# Shaping an antibody interface against a Pseudomonadales thioredoxin

A loop tryptophan, just ahead of a pair of cysteines, is the landmark of this site. The target is a thiol-disulfide isomerase or thioredoxin from Pseudomonadales, and the binder is an antibody Fv. Every structure and binding effect described here is computed, not measured.

Target sequence: MLNIWATWCLPCREEMPTLDSLQAQLGGEQFEVVALSVDHAGISVVEKFYRKTGIQHLRQYIDPSTLATSTLGIEGVPTTLLIDHNGREIGRLVGAAEWDSPAMMDLMTRAIDGIRN

Starting design: VH: QVQLVQSGAEVKKPGSSVKVSCKASGGIIEFLLISWVRQAPGQGLEWMGWIMADNGKTNYAQKFQGRVIITADESSNTAYMELNSLKSEDTAVYYCAKIRHLYRLGDGKPHDMYMAIWGQGTMVTVSS VL: DIVLTQTPLSLPVSLGDQASISCRSSQSLLQSNGNNALHWYLQKPGQSPKLLIYKASNRASGVPDRFSGSGSGTDFTLKISRVEAEDLGVYFCSQMSYDQPSTFGAGTKLELK

Predicted structure:
Amino acid sequence: MLNIWATWCLPCREEMPTLDSLQAQLGGEQFEVVALSVDHAGISVVEKFYRKTGIQHLRQYIDPSTLATSTLGIEGVPTTLLIDHNGREIGRLVGAAEWDSPAMMDLMTRAIDGIRN
Amino acid sequence: QVQLVQSGAEVKKPGSSVKVSCKASGGIIEFLLISWVRQAPGQGLEWMGWIMADNGKTNYAQKFQGRVIITADESSNTAYMELNSLKSEDTAVYYCAKIRHLYRLGDGKPHDMYMAIWGQGTMVTVSS
Amino acid sequence: DIVLTQTPLSLPVSLGDQASISCRSSQSLLQSNGNNALHWYLQKPGQSPKLLIYKASNRASGVPDRFSGSGSGTDFTLKISRVEAEDLGVYFCSQMSYDQPSTFGAGTKLELK
Repeated sequence: MLNIWATWCLPCREEMPTLDSLQAQLGGEQFEVVALSVDHAGISVVEKFYRKTGIQHLRQYIDPSTLATSTLGIEGVPTTLLIDHNGREIGRLVGAAEWDSPAMMDLMTRAIDGIRN
Repeated sequence: QVQLVQSGAEVKKPGSSVKVSCKASGGIIEFLLISWVRQAPGQGLEWMGWIMADNGKTNYAQKFQGRVIITADESSNTAYMELNSLKSEDTAVYYCAKIRHLYRLGDGKPHDMYMAIWGQGTMVTVSS
Repeated sequence: DIVLTQTPLSLPVSLGDQASISCRSSQSLLQSNGNNALHWYLQKPGQSPKLLIYKASNRASGVPDRFSGSGSGTDFTLKISRVEAEDLGVYFCSQMSYDQPSTFGAGTKLELK
């Protein structure tokens, strides 16, 4: 799962704890939540946000060049993509979500099971 | 899921001020974009302004510029709307609402904005 | 400011009727990303307004599929395929963007004949 966000993005900040929870519950060799920041100010602002909000399970990723967002056709944040083991986009959600909800957990579990096949 | 709970009804005299509160429940006020809208009895909806609660940036409708002050307080998890120099035509129900939005990557500004979650409303009556 | 003109202002109906409400904007609401900045709210008697349709055609969560929104640019329509008693109230169209004051239409009261 690839989440495109920024530390200055209010709905991104609102959903980040639910992404951390999703990573804690489903993260492993088959599944990772990649929260990719587009902050121009560098990795230090991401580190400060993680510390302030208590993010424990998400790794810190940054792409200040915005090359990934241009290549993927992303116009706004937050935007989340579901990507398979071959790097193919198999789903996209524009806007914030409650990523650790029962419905979302079930959807992600089914997607993981589909990768194993 | 965020819920917005507003303060109770108020009766005010002309020339006074009113301060209506809007408390966030199940969310953090600093992560929200809060709008204020009023409705006079039997009338339509009228947008007053919004606040970005994290930095205190506001935008007011021109009609209310100079009379309205919208604020947010992190310690109480509450947004406020203060309307000064009250007149009888300010008698209305005042609503707060959470604006759902995205940020456009090209300019870092909110877009795709709409009022997704509304408070219950606060009746303000201005009479002598 | 952007003026939204709703027609009709009052819409008397019988239960089971189809209803149609128009909203016309003084300026185009079509954004560069292809989304229209036009939204519909329903206010039932004694209640707060609630989001019904966002970005011209998207139903909010929990909104029945008998509600549909259409239109682009300056002309927008809200349709109810079969009016139920719970649909009675006042319908407002609204526009909102970062760089413009938000505005509402005058409202359309959907009421029983």

Numbering runs sequentially along each chain, without an antibody scheme. Binder residues are marked heavy or light.

## 1. Heavy aspartate 54 to leucine and tyrosine 103 to arginine

Heavy Asp54, in CDR-H2, touches target Leu10 and forms a salt bridge with Arg13. Heavy Tyr103, in CDR-H3, covers target Trp8, Cys9, Leu10 and Pro11 and shares a backbone hydrogen bond with Val77.

Bottom line on this pair: far poorer predicted binding than the start. No reliable pose emerges. Losing the salt bridge or putting a charge on a nonpolar patch could each be responsible.

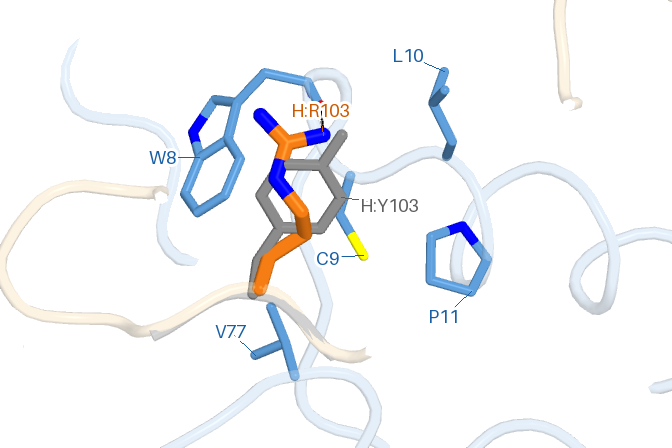
Heavy tyrosine 103 to arginine beside target Trp8 to Pro11 and Val77, with the old side chain gray, the new one orange and target residues blue. Here and below, any dashes link polar atoms that lie close in one sampled model; only those that persist from model to model count as bonds in the text.

## 2. Heavy aspartate 54 to glutamate and histidine 101 to tyrosine

Heavy Asp54 pairs with target Arg13, while heavy His101, in CDR-H3, rests against target Leu10 and Pro11.

For this variant, the interface is predicted to bind far worse. The antibody cannot be placed with confidence. Both side chains grow, so crowding around target Leu10 is one possible cause.

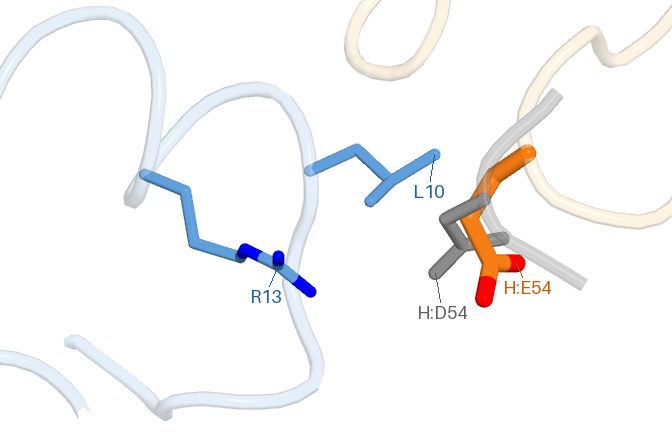
Heavy aspartate 54 to glutamate, with target Leu10 and Arg13.

## 3. Heavy methionine 52 to glycine and tyrosine 103 to phenylalanine

Heavy Met52, in CDR-H2, leans on target Leu10, which heavy Tyr103 also covers.

Once both mutations are in, affinity is expected to be far lower. There is no dependable pose to inspect. Glycine removes a side chain and may loosen CDR-H2, but its effect cannot be separated from that of the missing tyrosine hydroxyl.

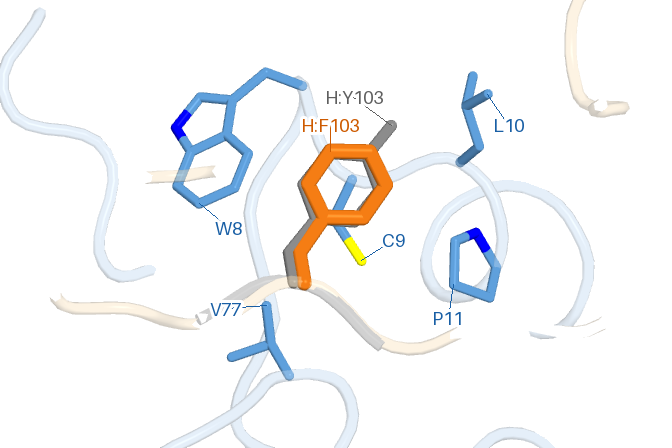
Heavy tyrosine 103 to phenylalanine, with target Trp8 to Pro11 and Val77.

## 4. Heavy tyrosine 103 to serine and glycine 108 to arginine

Heavy Tyr103 spans target Trp8 to Pro11, whereas heavy Gly108, further along CDR-H3, only grazes target Trp8.

Bottom line on these mutations: improved predicted binding, making this the running best. Heavy Ser103 gives up target Leu10 and Pro11 but keeps Trp8, Cys9 and the backbone bond to Val77. Heavy Arg108 and Leu105 now both lie against target Trp8.

Arginine's long chain and flat charged tip suit an indole ring, and serine may give the loop room to settle. Neither mutation can be credited alone.

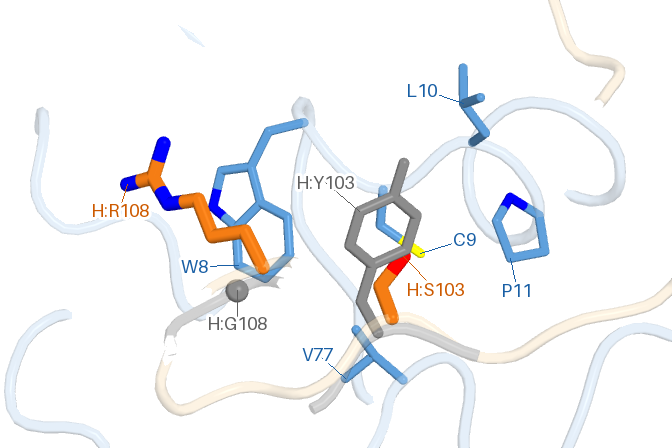
Heavy tyrosine 103 to serine and glycine 108 to arginine, with target Trp8 to Pro11 and Val77.

## 5. Heavy histidine 111 to tyrosine

Heavy His111, in CDR-H3, just brushes Gly76 in a target loop.

For the tyrosine variant, the modelled interface binds better, and it becomes the running best. Heavy Tyr111 sits against target Gly76, and heavy Arg104 gains a salt bridge with target Glu75. Glycine leaves its backbone accessible, so a larger flat ring probably covers it better and may steady the neighboring loop.

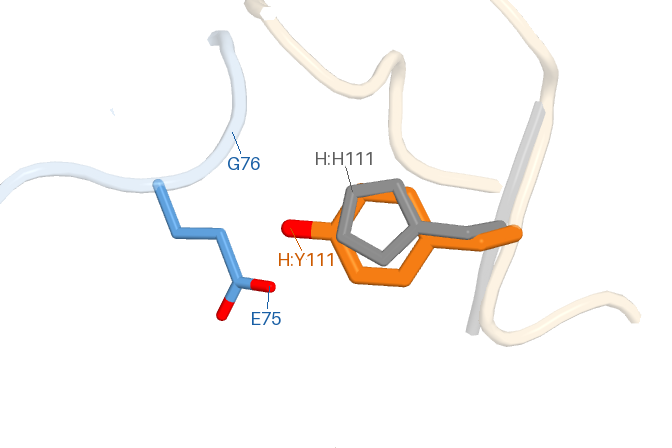
Heavy histidine 111 to tyrosine, with target Glu75 and Gly76.

## 6. Heavy leucine 32 to phenylalanine and tyrosine 111 to leucine

Heavy Leu32, in CDR-H1, has only marginal contact with target Leu10 and Glu14. Heavy Tyr111 covers target Gly76.

With these two in the sequence, predicted affinity is lower. Heavy Phe32 reaches target Glu14, but heavy Leu111 holds no lasting contact, and the salt bridge to target Glu75 disappears. Losing the tyrosine ring plausibly outweighs anything phenylalanine adds.

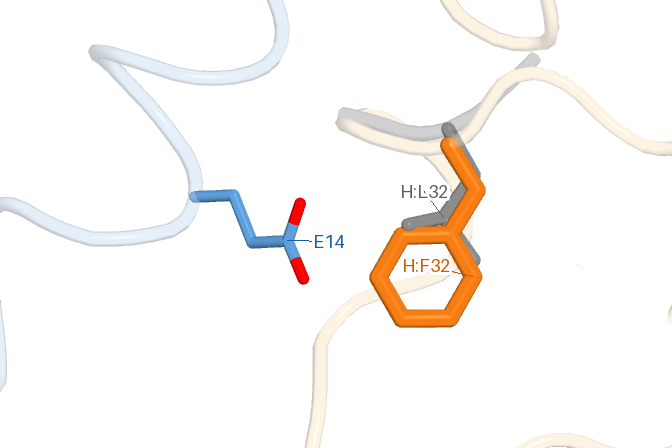
Heavy leucine 32 to phenylalanine, with target Glu14.

## 7. Heavy phenylalanine 31 to isoleucine and arginine 108 to threonine

Heavy Phe31, in CDR-H1, nestles against the target's helical residues Arg13, Glu14, Phe49 and Thr53. Heavy Arg108 lies on target Trp8.

Bottom line on this combination: far poorer computed binding. No trustworthy pose results. Both replacements are shorter and branch near the backbone, so they may fail to reach those surfaces.

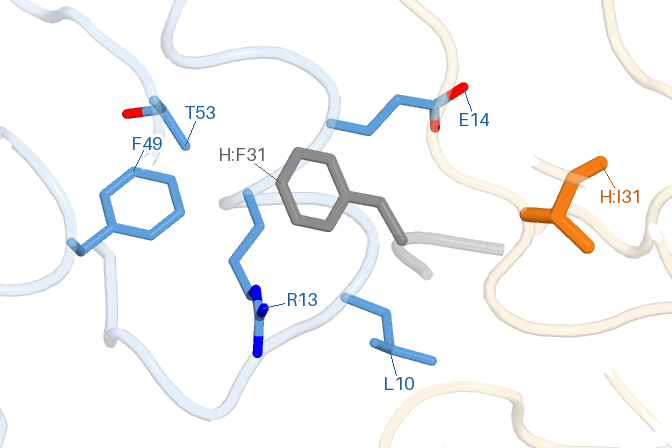
Heavy phenylalanine 31 to isoleucine, overlaid on the earlier design's pose, with target Leu10, Arg13, Glu14, Phe49 and Thr53.

## 8. Heavy methionine 52 to glutamate and asparagine 55 to aspartate

In the running best, heavy Met52 only skims target Leu10, and its CDR-H2 neighbor heavy Asn55 makes no stable contact.

For this variant, the interface is predicted to bind about the same, so the running best stays. Heavy Glu52 still skims target Leu10, and heavy Asp55 finds no partner. Both charges probably remain exposed to water.

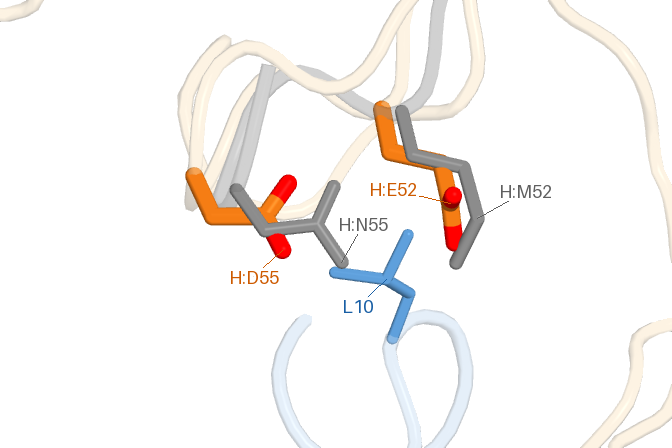
Heavy methionine 52 to glutamate and asparagine 55 to aspartate, with target Leu10.

## 9. Heavy methionine 52 to glutamate and arginine 104 to serine

Heavy Met52 is at the edge of target Leu10, and heavy Arg104, in CDR-H3, pairs with target Glu75.

Once these mutations are in, expected affinity is essentially unchanged, and neither is kept. Heavy Ser104 only brushes target Trp8 and Glu75, while heavy Glu52 settles on target Leu10 and heavy Leu32 on target Glu14. Either that packing compensates or the salt bridge is worth little.

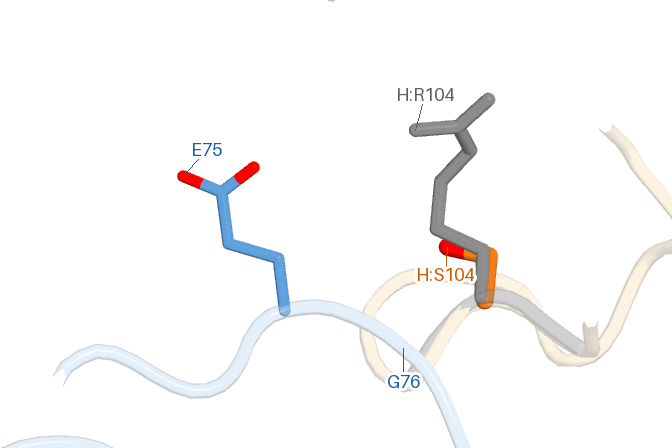
Heavy arginine 104 to serine, with target Glu75 and Gly76.

## 10. Heavy leucine 102 to phenylalanine and arginine 108 to leucine

Heavy Leu102, in CDR-H3, meets Val94 on a target strand, and heavy Arg108 meets target Trp8.

Bottom line on these two: far poorer predicted binding. Without a credible pose, the cause stays uncertain. Phenylalanine may be too bulky beside target Val94, or leucine may be a poor substitute for arginine against the indole.

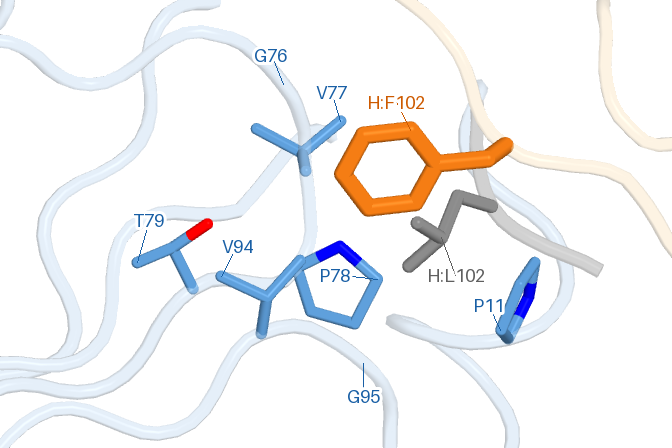
Heavy leucine 102 to phenylalanine, with target residues including Pro11, Val77, Pro78 and Val94.

## 11. Heavy arginine 104 to serine

This time heavy Arg104, the partner of target Glu75, changes alone.

For the serine variant, the modelled interface binds much as before, and arginine stays. The salt bridge gives way to faint contact with target Trp8 and Glu75, while heavy Leu32 and Met52 close onto target Glu14 and Leu10, respectively. The bridge may add little because pairing charges costs them favorable contact with water.

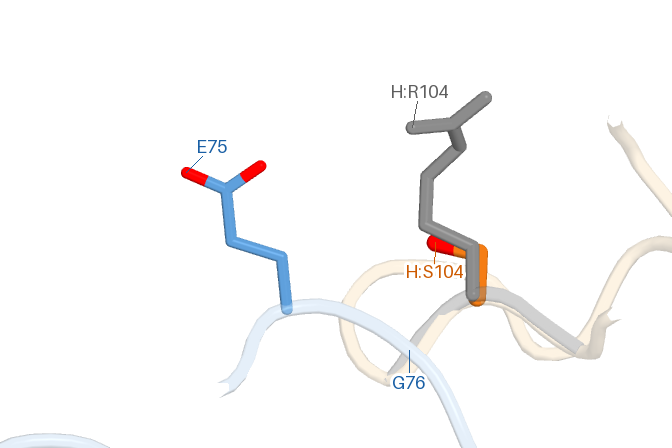
Heavy arginine 104 to serine, beside target Glu75 and Gly76.

## 12. Heavy isoleucine 28 to arginine and alanine 53 to glycine

Neither heavy Ile28, in CDR-H1, nor heavy Ala53, in CDR-H2, touches the target consistently.

Once both mutations are in, predicted affinity is higher, giving a new running best. Heavy Arg28 merely grazes target Lys52 and Thr53, and heavy Gly53 has no stable contact. Heavy Leu32 and Met52 gain packing against target Glu14 and Leu10, but design 11 shows the same gains without benefit. The contacts therefore do not explain the result, though a shift in loop shape might.

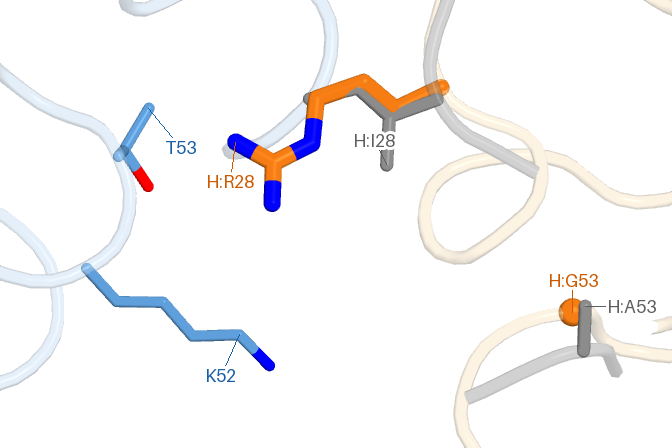
Heavy isoleucine 28 to arginine and alanine 53 to glycine, with target Lys52 and Thr53.

## 13. Heavy arginine 104 to serine

In the new running best, heavy Arg104 still forms its salt bridge with target Glu75.

Bottom line on serine here: predicted binding is about the same, and the mutation is not kept. Heavy Ser104 lightly touches target Trp8 and Glu75. Heavy Tyr111 loses its contact with target Glu75 and its hydrogen bond to the Gly76 backbone, suggesting that these too are secondary.

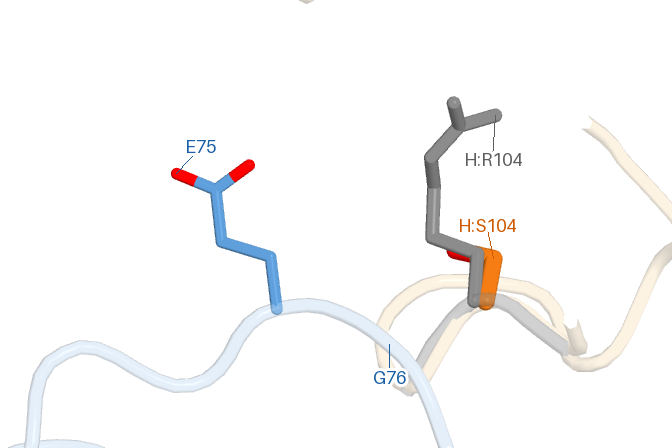
Heavy arginine 104 to serine, shown with target Glu75 and Gly76.

## 14. Heavy arginine 100 to asparagine and serine 103 to tyrosine

Heavy Arg100, in CDR-H3, hydrogen-bonds to the backbone of target Ala96. Heavy Ser103 touches target Cys9 and pairs with the Val77 backbone.

For this variant, the interface is predicted to bind worse. Heavy Tyr103 again covers target Trp8 to Pro11, but heavy Asn100 loses hold of the target. Heavy Arg104 and Tyr111 also let go of target Glu75, and the hydrogen bond to target Gly76 goes. Design 13 tolerates those last losses, so asparagine's short reach or tyrosine's bulk is the likelier cause.

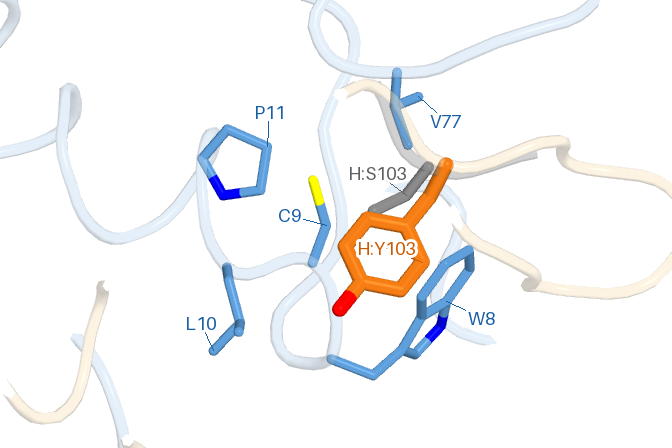
Heavy serine 103 to tyrosine, with target Trp8 to Pro11 and Val77.

## The final design and what the target wants

Design 12 is the overall best, predicted to bind far better than the start. Its new residues are heavy Arg28, Gly53, Ser103, Arg108 and Tyr111.

Final sequence: VH: QVQLVQSGAEVKKPGSSVKVSCKASGGRIEFLLISWVRQAPGQGLEWMGWIMGDNGKTNYAQKFQGRVIITADESSNTAYMELNSLKSEDTAVYYCAKIRHLSRLGDRKPYDMYMAIWGQGTMVTVSS VL: DIVLTQTPLSLPVSLGDQASISCRSSQSLLQSNGNNALHWYLQKPGQSPKLLIYKASNRASGVPDRFSGSGSGTDFTLKISRVEAEDLGVYFCSQMSYDQPSTFGAGTKLELK

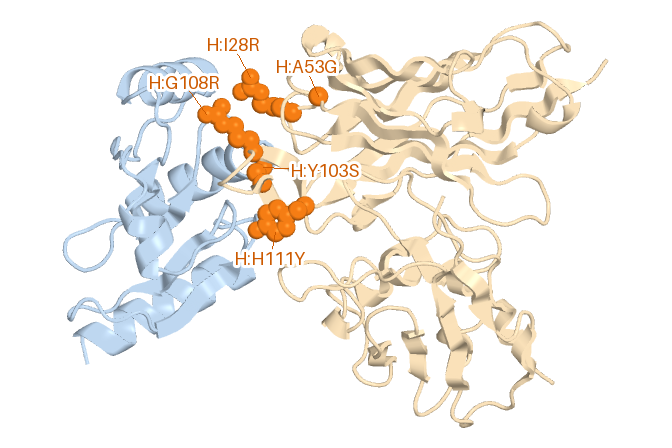
The whole final complex, with the target pale blue, the binder pale orange and side chains that differ from the start as orange spheres.

The predictions favor a CDR-H3 that pairs backbone to backbone with target Val77 and Glu75, through heavy Ser103 and Leu105. That leucine also supplies nonpolar contact with target Trp8, Thr69, Ile74 and Val77. Around this core, they favor small heavy Ser103 together with long heavy Arg108 on target Trp8, and aromatic heavy Tyr111 over target Gly76, the only gain traced to a single mutation. Heavy Arg28 and Gly53 help as a pair, for unclear reasons.

The best design also retains aromatic heavy Phe31 against the helices, compact heavy His101 on target Pro11 and aliphatic heavy Leu102 on target Val94. Charged heavy Asp54, Lys98 and Arg100 meet target Arg13, Glu14 and the Ala96 backbone, respectively, and light Asn33 hydrogen-bonds to target Glu75.

Acidic residues at heavy 52 and 55 and serine at heavy 104 appear tolerated. The predictions argue against glycine at heavy 52, bulky residues at heavy 103, leucine at heavy 111, shorter replacements for heavy Phe31, Arg100 or Arg108, and larger ones for heavy Asp54, His101 or Leu102. Each of those warnings comes from paired mutations, so treat the individual blame as provisional.